Reshaping a minibinder against the PRC barrel domain of RimM

A phenylalanine sits on a loop of the target, just ahead of a glycine and a serine, and offers its aromatic ring to a binder. The target is the PRC barrel domain of ribosome maturation factor RimM from Wolbachia pipientis wMel, and the binder is a helical protein of 94 residues. Everything said here about structures and binding comes from computed predictions, not measurements.

Target sequence: EDEFYQSDLVDMEVRLKSNELYGYVKSVYNFGSGDILEILVISTKKRIMLSFTKEIFPHINIKGRYIVLNIPEFID

Starting binder sequence: SNALKARKLRKIKIKLLEFLGEVVKYLKKKGVSSKKVREIFEGAIKAGLTVKAIRKVRREAKRYLRKNGIDLSEFGEFLDKILDIIIDDIKDIQ

That loop residue is the target's Phe31, and at the start it meets the binder's Tyr26 on helix 1 and Glu74, Phe75 and Phe78 on helix 4. Helix 1 also reaches the target's Phe74 on another loop, while helix 4 lies across strands carrying the target's Tyr29 and Met49. Each design below is made from the working design, the best binder so far, and compared with it.

Changing aspartate 92 to asparagine on helix 4 leaves predicted binding about unchanged. The salt bridge to the target's Lys46 gives way to a glancing contact, which suggests that this charge pair contributes little. The starting sequence remains the working design.

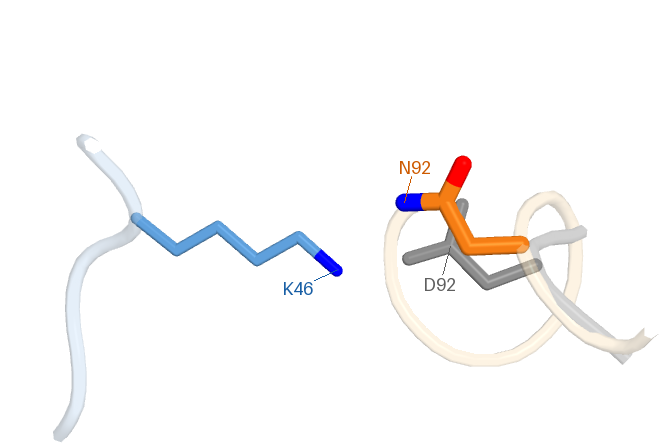
Aspartate 92 to asparagine beside the target's Lys46, with the old side chain gray, the new one orange and target residues blue. Here and below, any dashes link polar atoms that lie close in one sampled model; the description keeps to bonds found in a majority of the models.

With isoleucine 85 to aspartate, also on helix 4, the binder is predicted to bind more weakly. Ile85 rests against the target's Arg47 and Ile48, whereas the variant cannot be placed reliably on the target. A short, charged side chain probably makes a poor substitute for that nonpolar packing, and Ile85 stays.

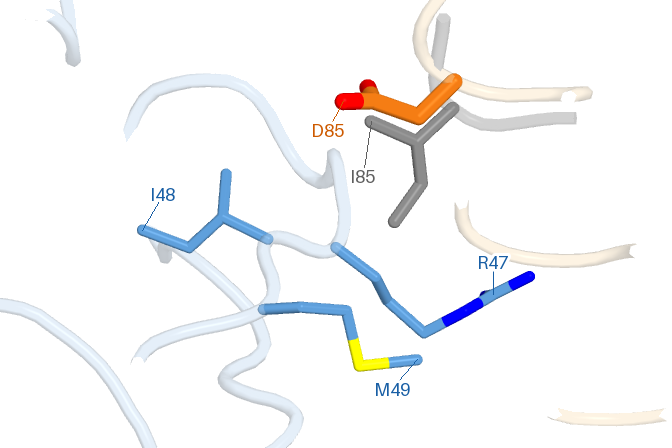
Isoleucine 85 to aspartate, with the target's Arg47, Ile48 and Met49.

Replacement of phenylalanine 75 to alanine on helix 4 is expected to hurt greatly. The binder's ring lies against the target's Phe31, and without it no trustworthy pose emerges. A methyl group is presumably too small to stand in for an aromatic partner, so Phe75 is retained.

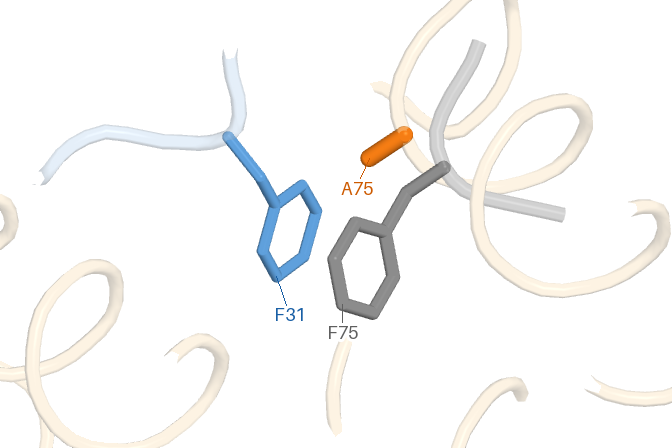
Phenylalanine 75 to alanine, with the target's Phe31.

One design combines glutamate 74 to isoleucine with lysine 81 to glutamine on helix 4, and predicted binding is sharply reduced. The binder's Glu74 had touched the target's Phe31, while Lys81 had hydrogen-bonded to the target's Tyr29, paired with its Glu38 and leaned on its Met49. The variant's placement is uncertain. Losing the lysine is a plausible cause, but the replacements cannot be judged separately, and neither is kept.

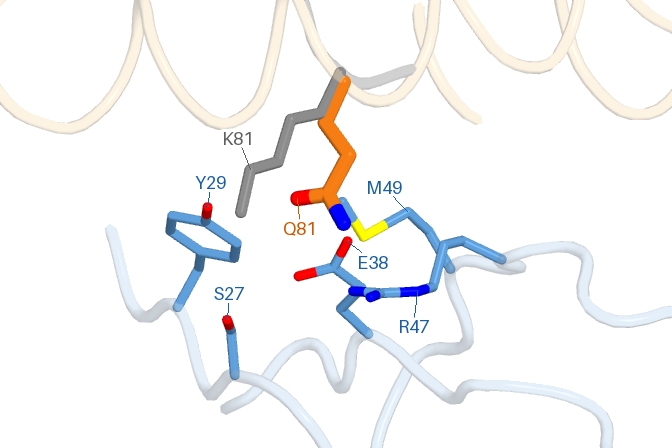
Lysine 81 to glutamine, laid onto the earlier design's pose, with the target's Tyr29, Glu38 and Met49 among the residues drawn.

On helix 1, lysine 29 to asparagine makes little difference to predicted binding. The lysine lies against the target's Gly32, and the asparagine instead hydrogen-bonds to the target's Ser33 and Phe31 backbone. Such bonds may only repay the cost of taking polar groups away from water. The working design stands.

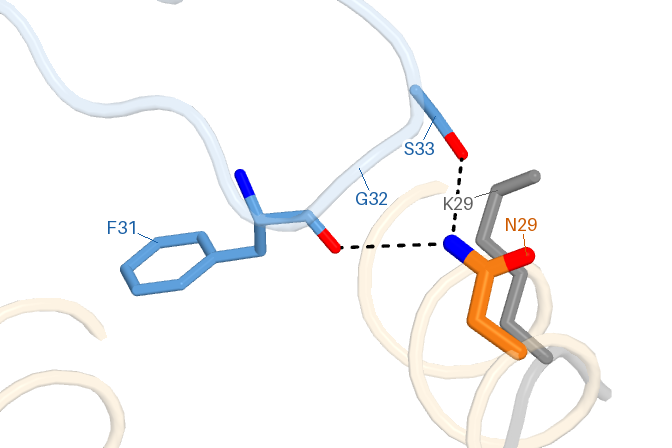
Lysine 29 to asparagine, with the target's Phe31, Gly32 and Ser33.

At the same position, lysine 29 to isoleucine improves predicted binding. Both side chains rest on the target's Gly32, so the contacts alone do not explain the gain. Glycine leaves its backbone exposed, and a branched, nonpolar side chain may cover that surface better than a flexible, charged one. Ile29 joins the working design.

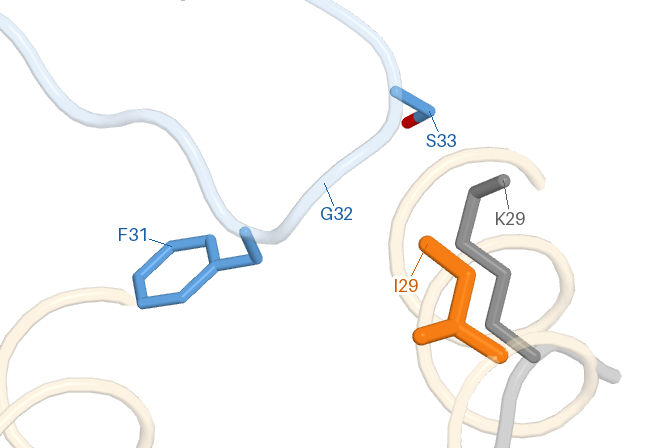
Lysine 29 to isoleucine, with the target's Phe31, Gly32 and Ser33.

A design changing phenylalanine 19 to tyrosine on helix 1 is predicted to bind more tightly. Phe19 has no consistent partner, but Tyr19 lies against the target's Met49 and hydrogen-bonds to its backbone. The binder's Lys11 also gains packing against the target's Asp76. The added hydroxyl probably anchors the ring to the strand, and Tyr19 is carried forward.

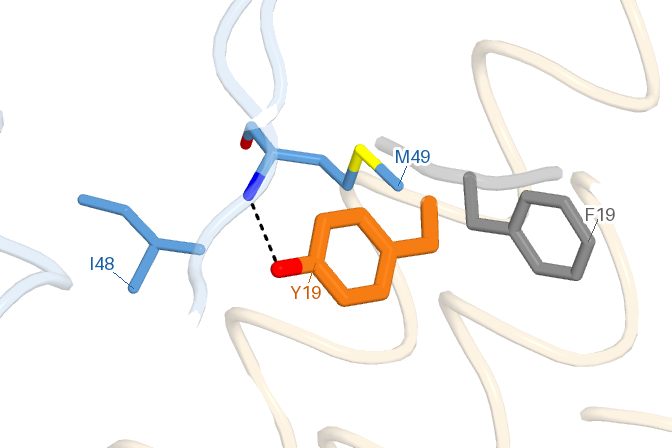
Phenylalanine 19 to tyrosine, with the target's Ile48 and Met49.

After isoleucine 14 to tyrosine on helix 1, predicted binding is much the same. Either residue contacts the target's Phe74, and the binder's Lys11 gains a hydrogen bond to the backbone of the target's Glu73. The larger ring seems to offer no net advantage and is not adopted.

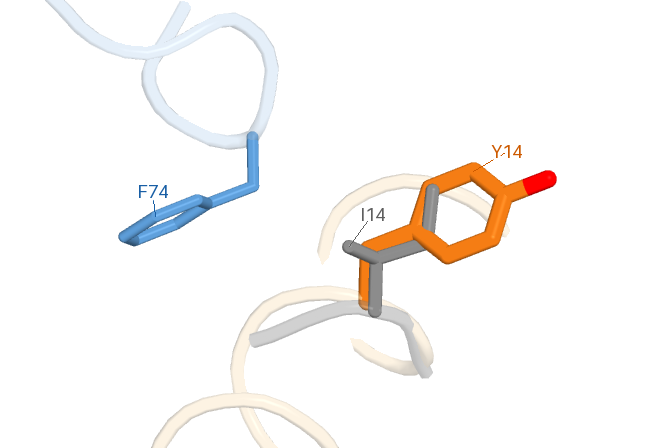
Isoleucine 14 to tyrosine, with the target's Phe74.

Switching arginine 7 to tyrosine on helix 1 is expected neither to help nor to hurt. A salt bridge with the target's Asp76 dwindles to a faint touch, while the binder's Lys11 trades packing on that aspartate for contacts with the target's Phe74 and Glu73 backbone. The shifts may offset each other, or the bridge may matter little. Arg7 remains.

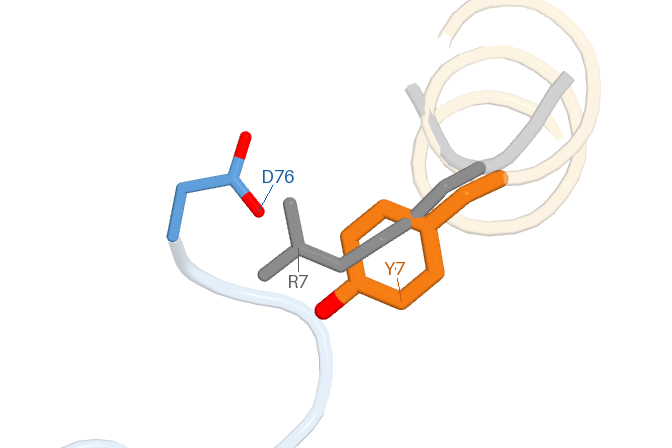
Arginine 7 to tyrosine, with the target's Asp76.

Changing lysine 15 to arginine on helix 1 reduces predicted binding. The arginine still lies against the target's Phe74 and even adds a hydrogen bond to its backbone, so the contacts do not account for the loss. An extra hydrogen bond is no guarantee of progress, and Lys15 stays.

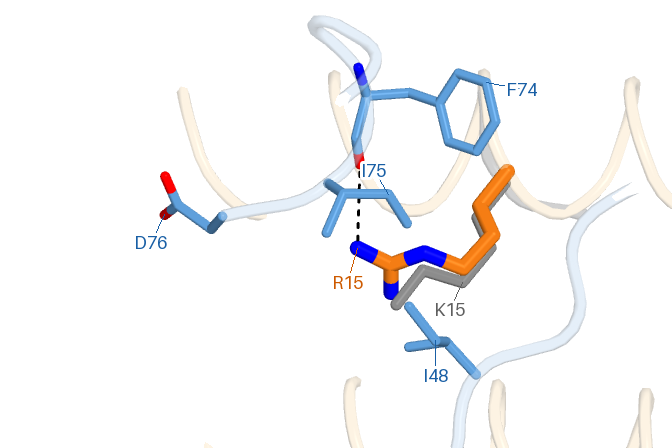
Lysine 15 to arginine, with the target's Ile48, Phe74, Ile75 and Asp76.

Together, isoleucine 14 to valine and tyrosine 19 to leucine give a design predicted to bind much more weakly. The smaller side chains lose steady contact with the target's Phe74 and Met49, respectively. The binder's Lys15 and Glu18 also let go of that phenylalanine, and its Glu22 loses a hydrogen bond to the target's Ser51. Helix 1 appears to loosen broadly, though neither replacement can be blamed alone. Both are dropped.

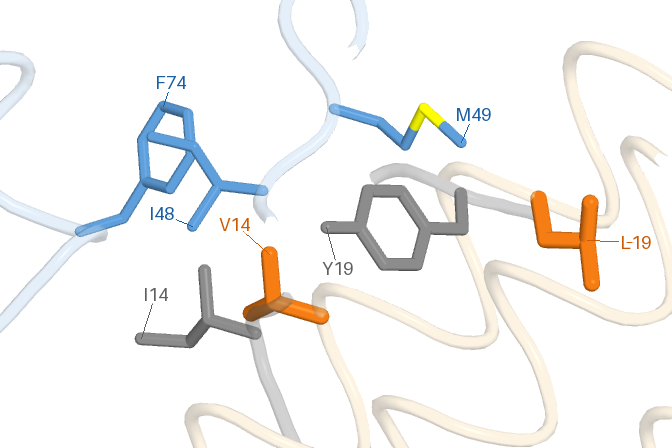
Tyrosine 19 to leucine and isoleucine 14 to valine, with the target's Ile48, Met49 and Phe74.

When isoleucine 14 to leucine is paired with glutamate 74 to leucine, predicted binding is improved. The binder's Leu14 reaches the target's Glu73 as well as its Phe74, and the binder's Lys11 hydrogen-bonds to that glutamate's backbone. On helix 4, Leu74 meets the target's Tyr29 and Phe31, as the glutamate it replaces does by this stage. A nonpolar side chain may suit those rings better, but either replacement could supply the gain. Both enter the working design.

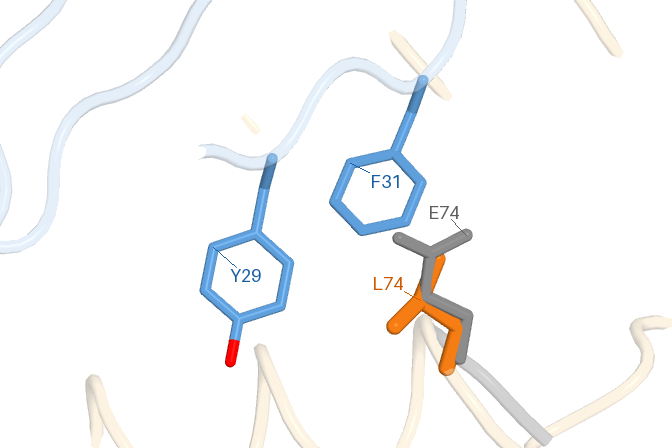
Glutamate 74 to leucine, with the target's Tyr29 and Phe31.

On helix 4, glutamate 77 to glutamine leaves predicted binding essentially level. Glu77 touches and hydrogen-bonds to the target's Tyr29, while the glutamine makes no lasting contact. That interaction therefore looks dispensable, although the working design keeps Glu77.

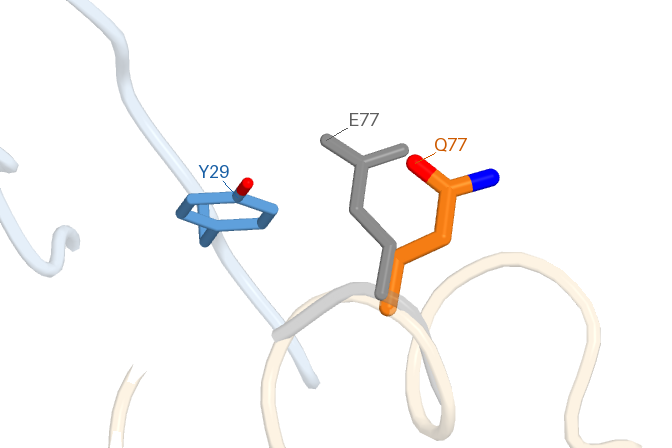
Glutamate 77 to glutamine, with the target's Tyr29.

Combining glutamate 18 to arginine on helix 1 with leucine 74 to glutamate is expected to hurt. Binder position 18 stays against the target's Phe74, which the binder's Lys11 now touches too. The restored glutamate keeps the target's Phe31 but loses its Tyr29. This fits a preference for leucine beside those rings, though the charge reversal at position 18 may also contribute. Neither replacement is retained.

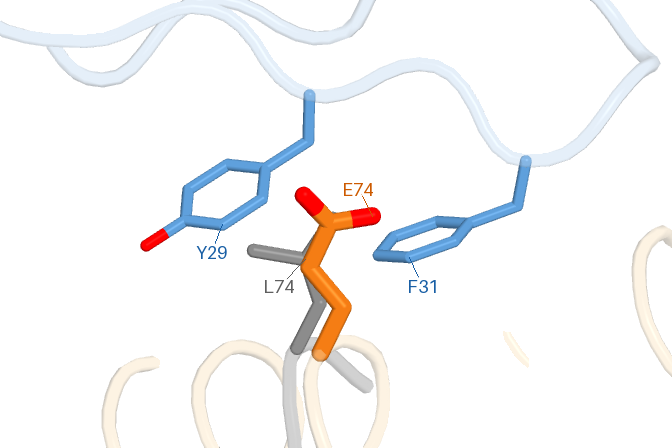
Leucine 74 to glutamate, with the target's Tyr29 and Phe31.

Made in the current working design, phenylalanine 75 to alanine reduces predicted binding. The alanine only grazes the target's Phe31, where the ring had packed. The improvements elsewhere apparently do not make this contact redundant, and Phe75 stays.

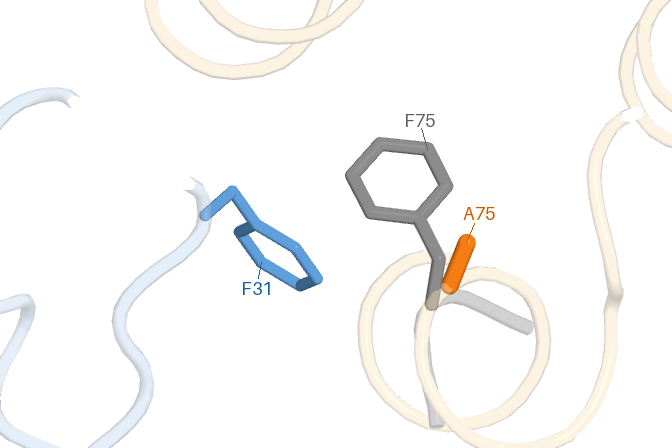
Phenylalanine 75 to alanine in this later design, with the target's Phe31.

With isoleucine 29 to alanine, the binder is predicted to bind more weakly. Ile29 covers the target's Gly32 and Ser33, and alanine holds on to neither. Being nonpolar seems insufficient without the size to reach the loop, so Ile29 is kept.

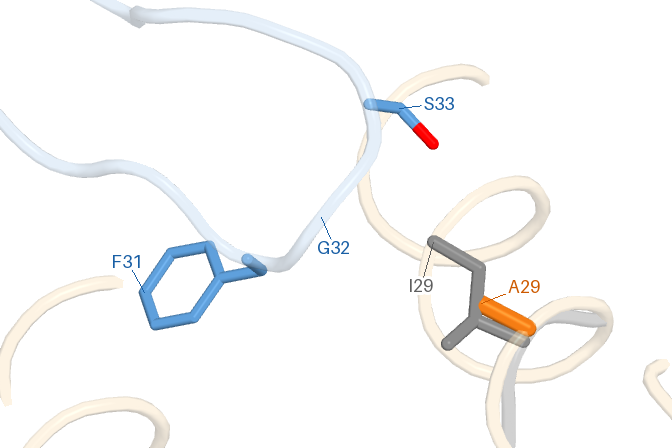
Isoleucine 29 to alanine, with the target's Phe31, Gly32 and Ser33.

Changing glutamate 22 to arginine on helix 1 is expected to hurt. Contact with the target's Ile36 survives, but the hydrogen bond to its Ser51 disappears. A carboxylate can accept a bond from the serine hydroxyl, whereas arginine's side chain is a donor, which may explain the loss. Glu22 remains.

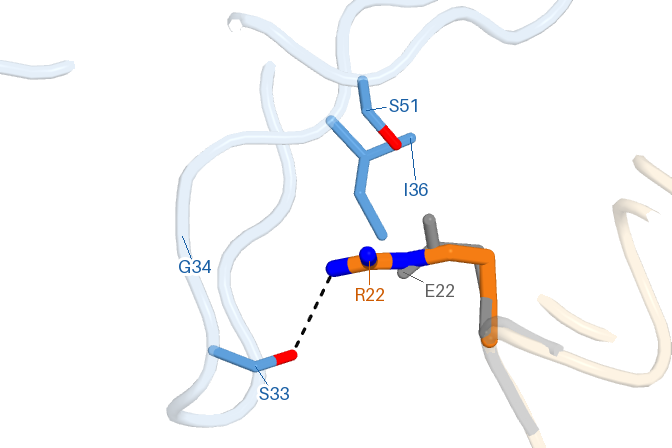
Glutamate 22 to arginine, with the target's Ser33, Gly34, Ile36 and Ser51.

For serine 34 to alanine on helix 2, predicted binding is about unchanged. Neither side chain engages the target consistently, which fits the neutral result, and the replacement is left out.

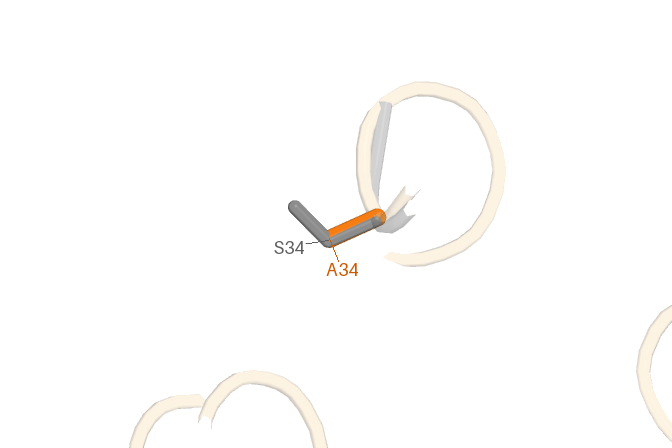
Serine 34 to alanine, with no target residue near enough to be drawn.

Pairing phenylalanine 75 to valine with phenylalanine 78 to leucine on helix 4 greatly reduces predicted binding. Val75 scarcely reaches the target's Phe31, and Leu78 keeps the target's Phe31 and Ile36 but loses its Tyr29 and Met49. The binder's Leu74 also leaves that tyrosine and its Lys81 that methionine, although its Ile85 picks up contact with the latter. The smaller side chains probably cannot span the surface the rings covered. Their separate shares are unknown, and both are set aside.

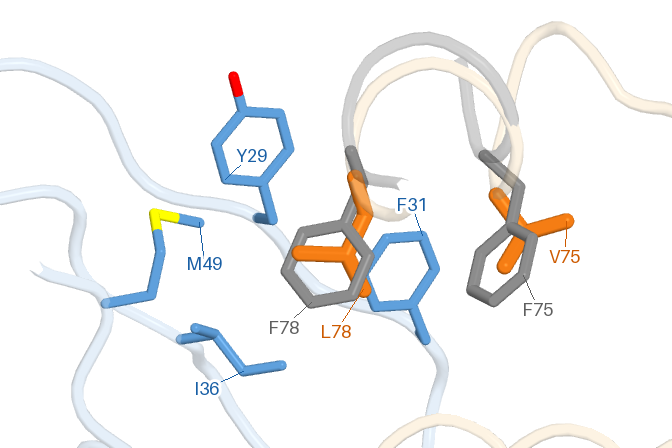
Phenylalanine 78 to leucine and phenylalanine 75 to valine, with the target's Tyr29, Phe31, Ile36 and Met49.

The best design overall carries isoleucine 14 to leucine, phenylalanine 19 to tyrosine, lysine 29 to isoleucine and glutamate 74 to leucine. It is predicted to bind far more tightly than the start, and its interface is modelled with confidence.

Final binder sequence: SNALKARKLRKIKLKLLEYLGEVVKYLKIKGVSSKKVREIFEGAIKAGLTVKAIRKVRREAKRYLRKNGIDLSLFGEFLDKILDIIIDDIKDIQ

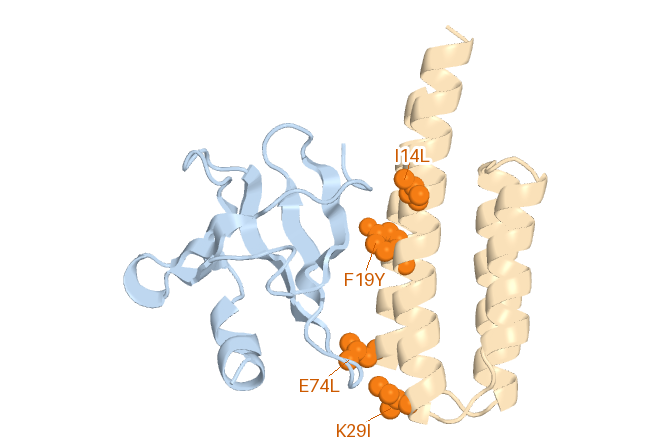
The whole final complex, with the target pale blue, the binder pale orange and the side chains that differ from the start as orange spheres.

Against this target, the predictions favor large nonpolar side chains on helix 4 covering the target's Tyr29, Phe31, Ile36 and Met49. The binder's Phe75 has direct support, as does its Ile85 beside the target's Arg47 and Ile48. An aromatic ring at binder position 78, leucine at 74 and a lysine at 81 to pair with the target's Glu38 also look favorable, though that evidence comes only from combined replacements.

On helix 1, the predictions favor tyrosine at 19 to bond with the target's Met49 backbone, glutamate at 22 for its Ser51, and isoleucine at 29 over its Gly32 and Ser33. Near the target's Phe74 they favor lysine over arginine at binder position 15 and, less certainly, leucine at 14. The polar contacts of binder positions 7, 77 and 92 can each be given up at little predicted cost. The changes to avoid are shrinking the side chains that cover the target's Phe31 loop, placing aspartate at binder position 85, and putting arginine at 15 or 22.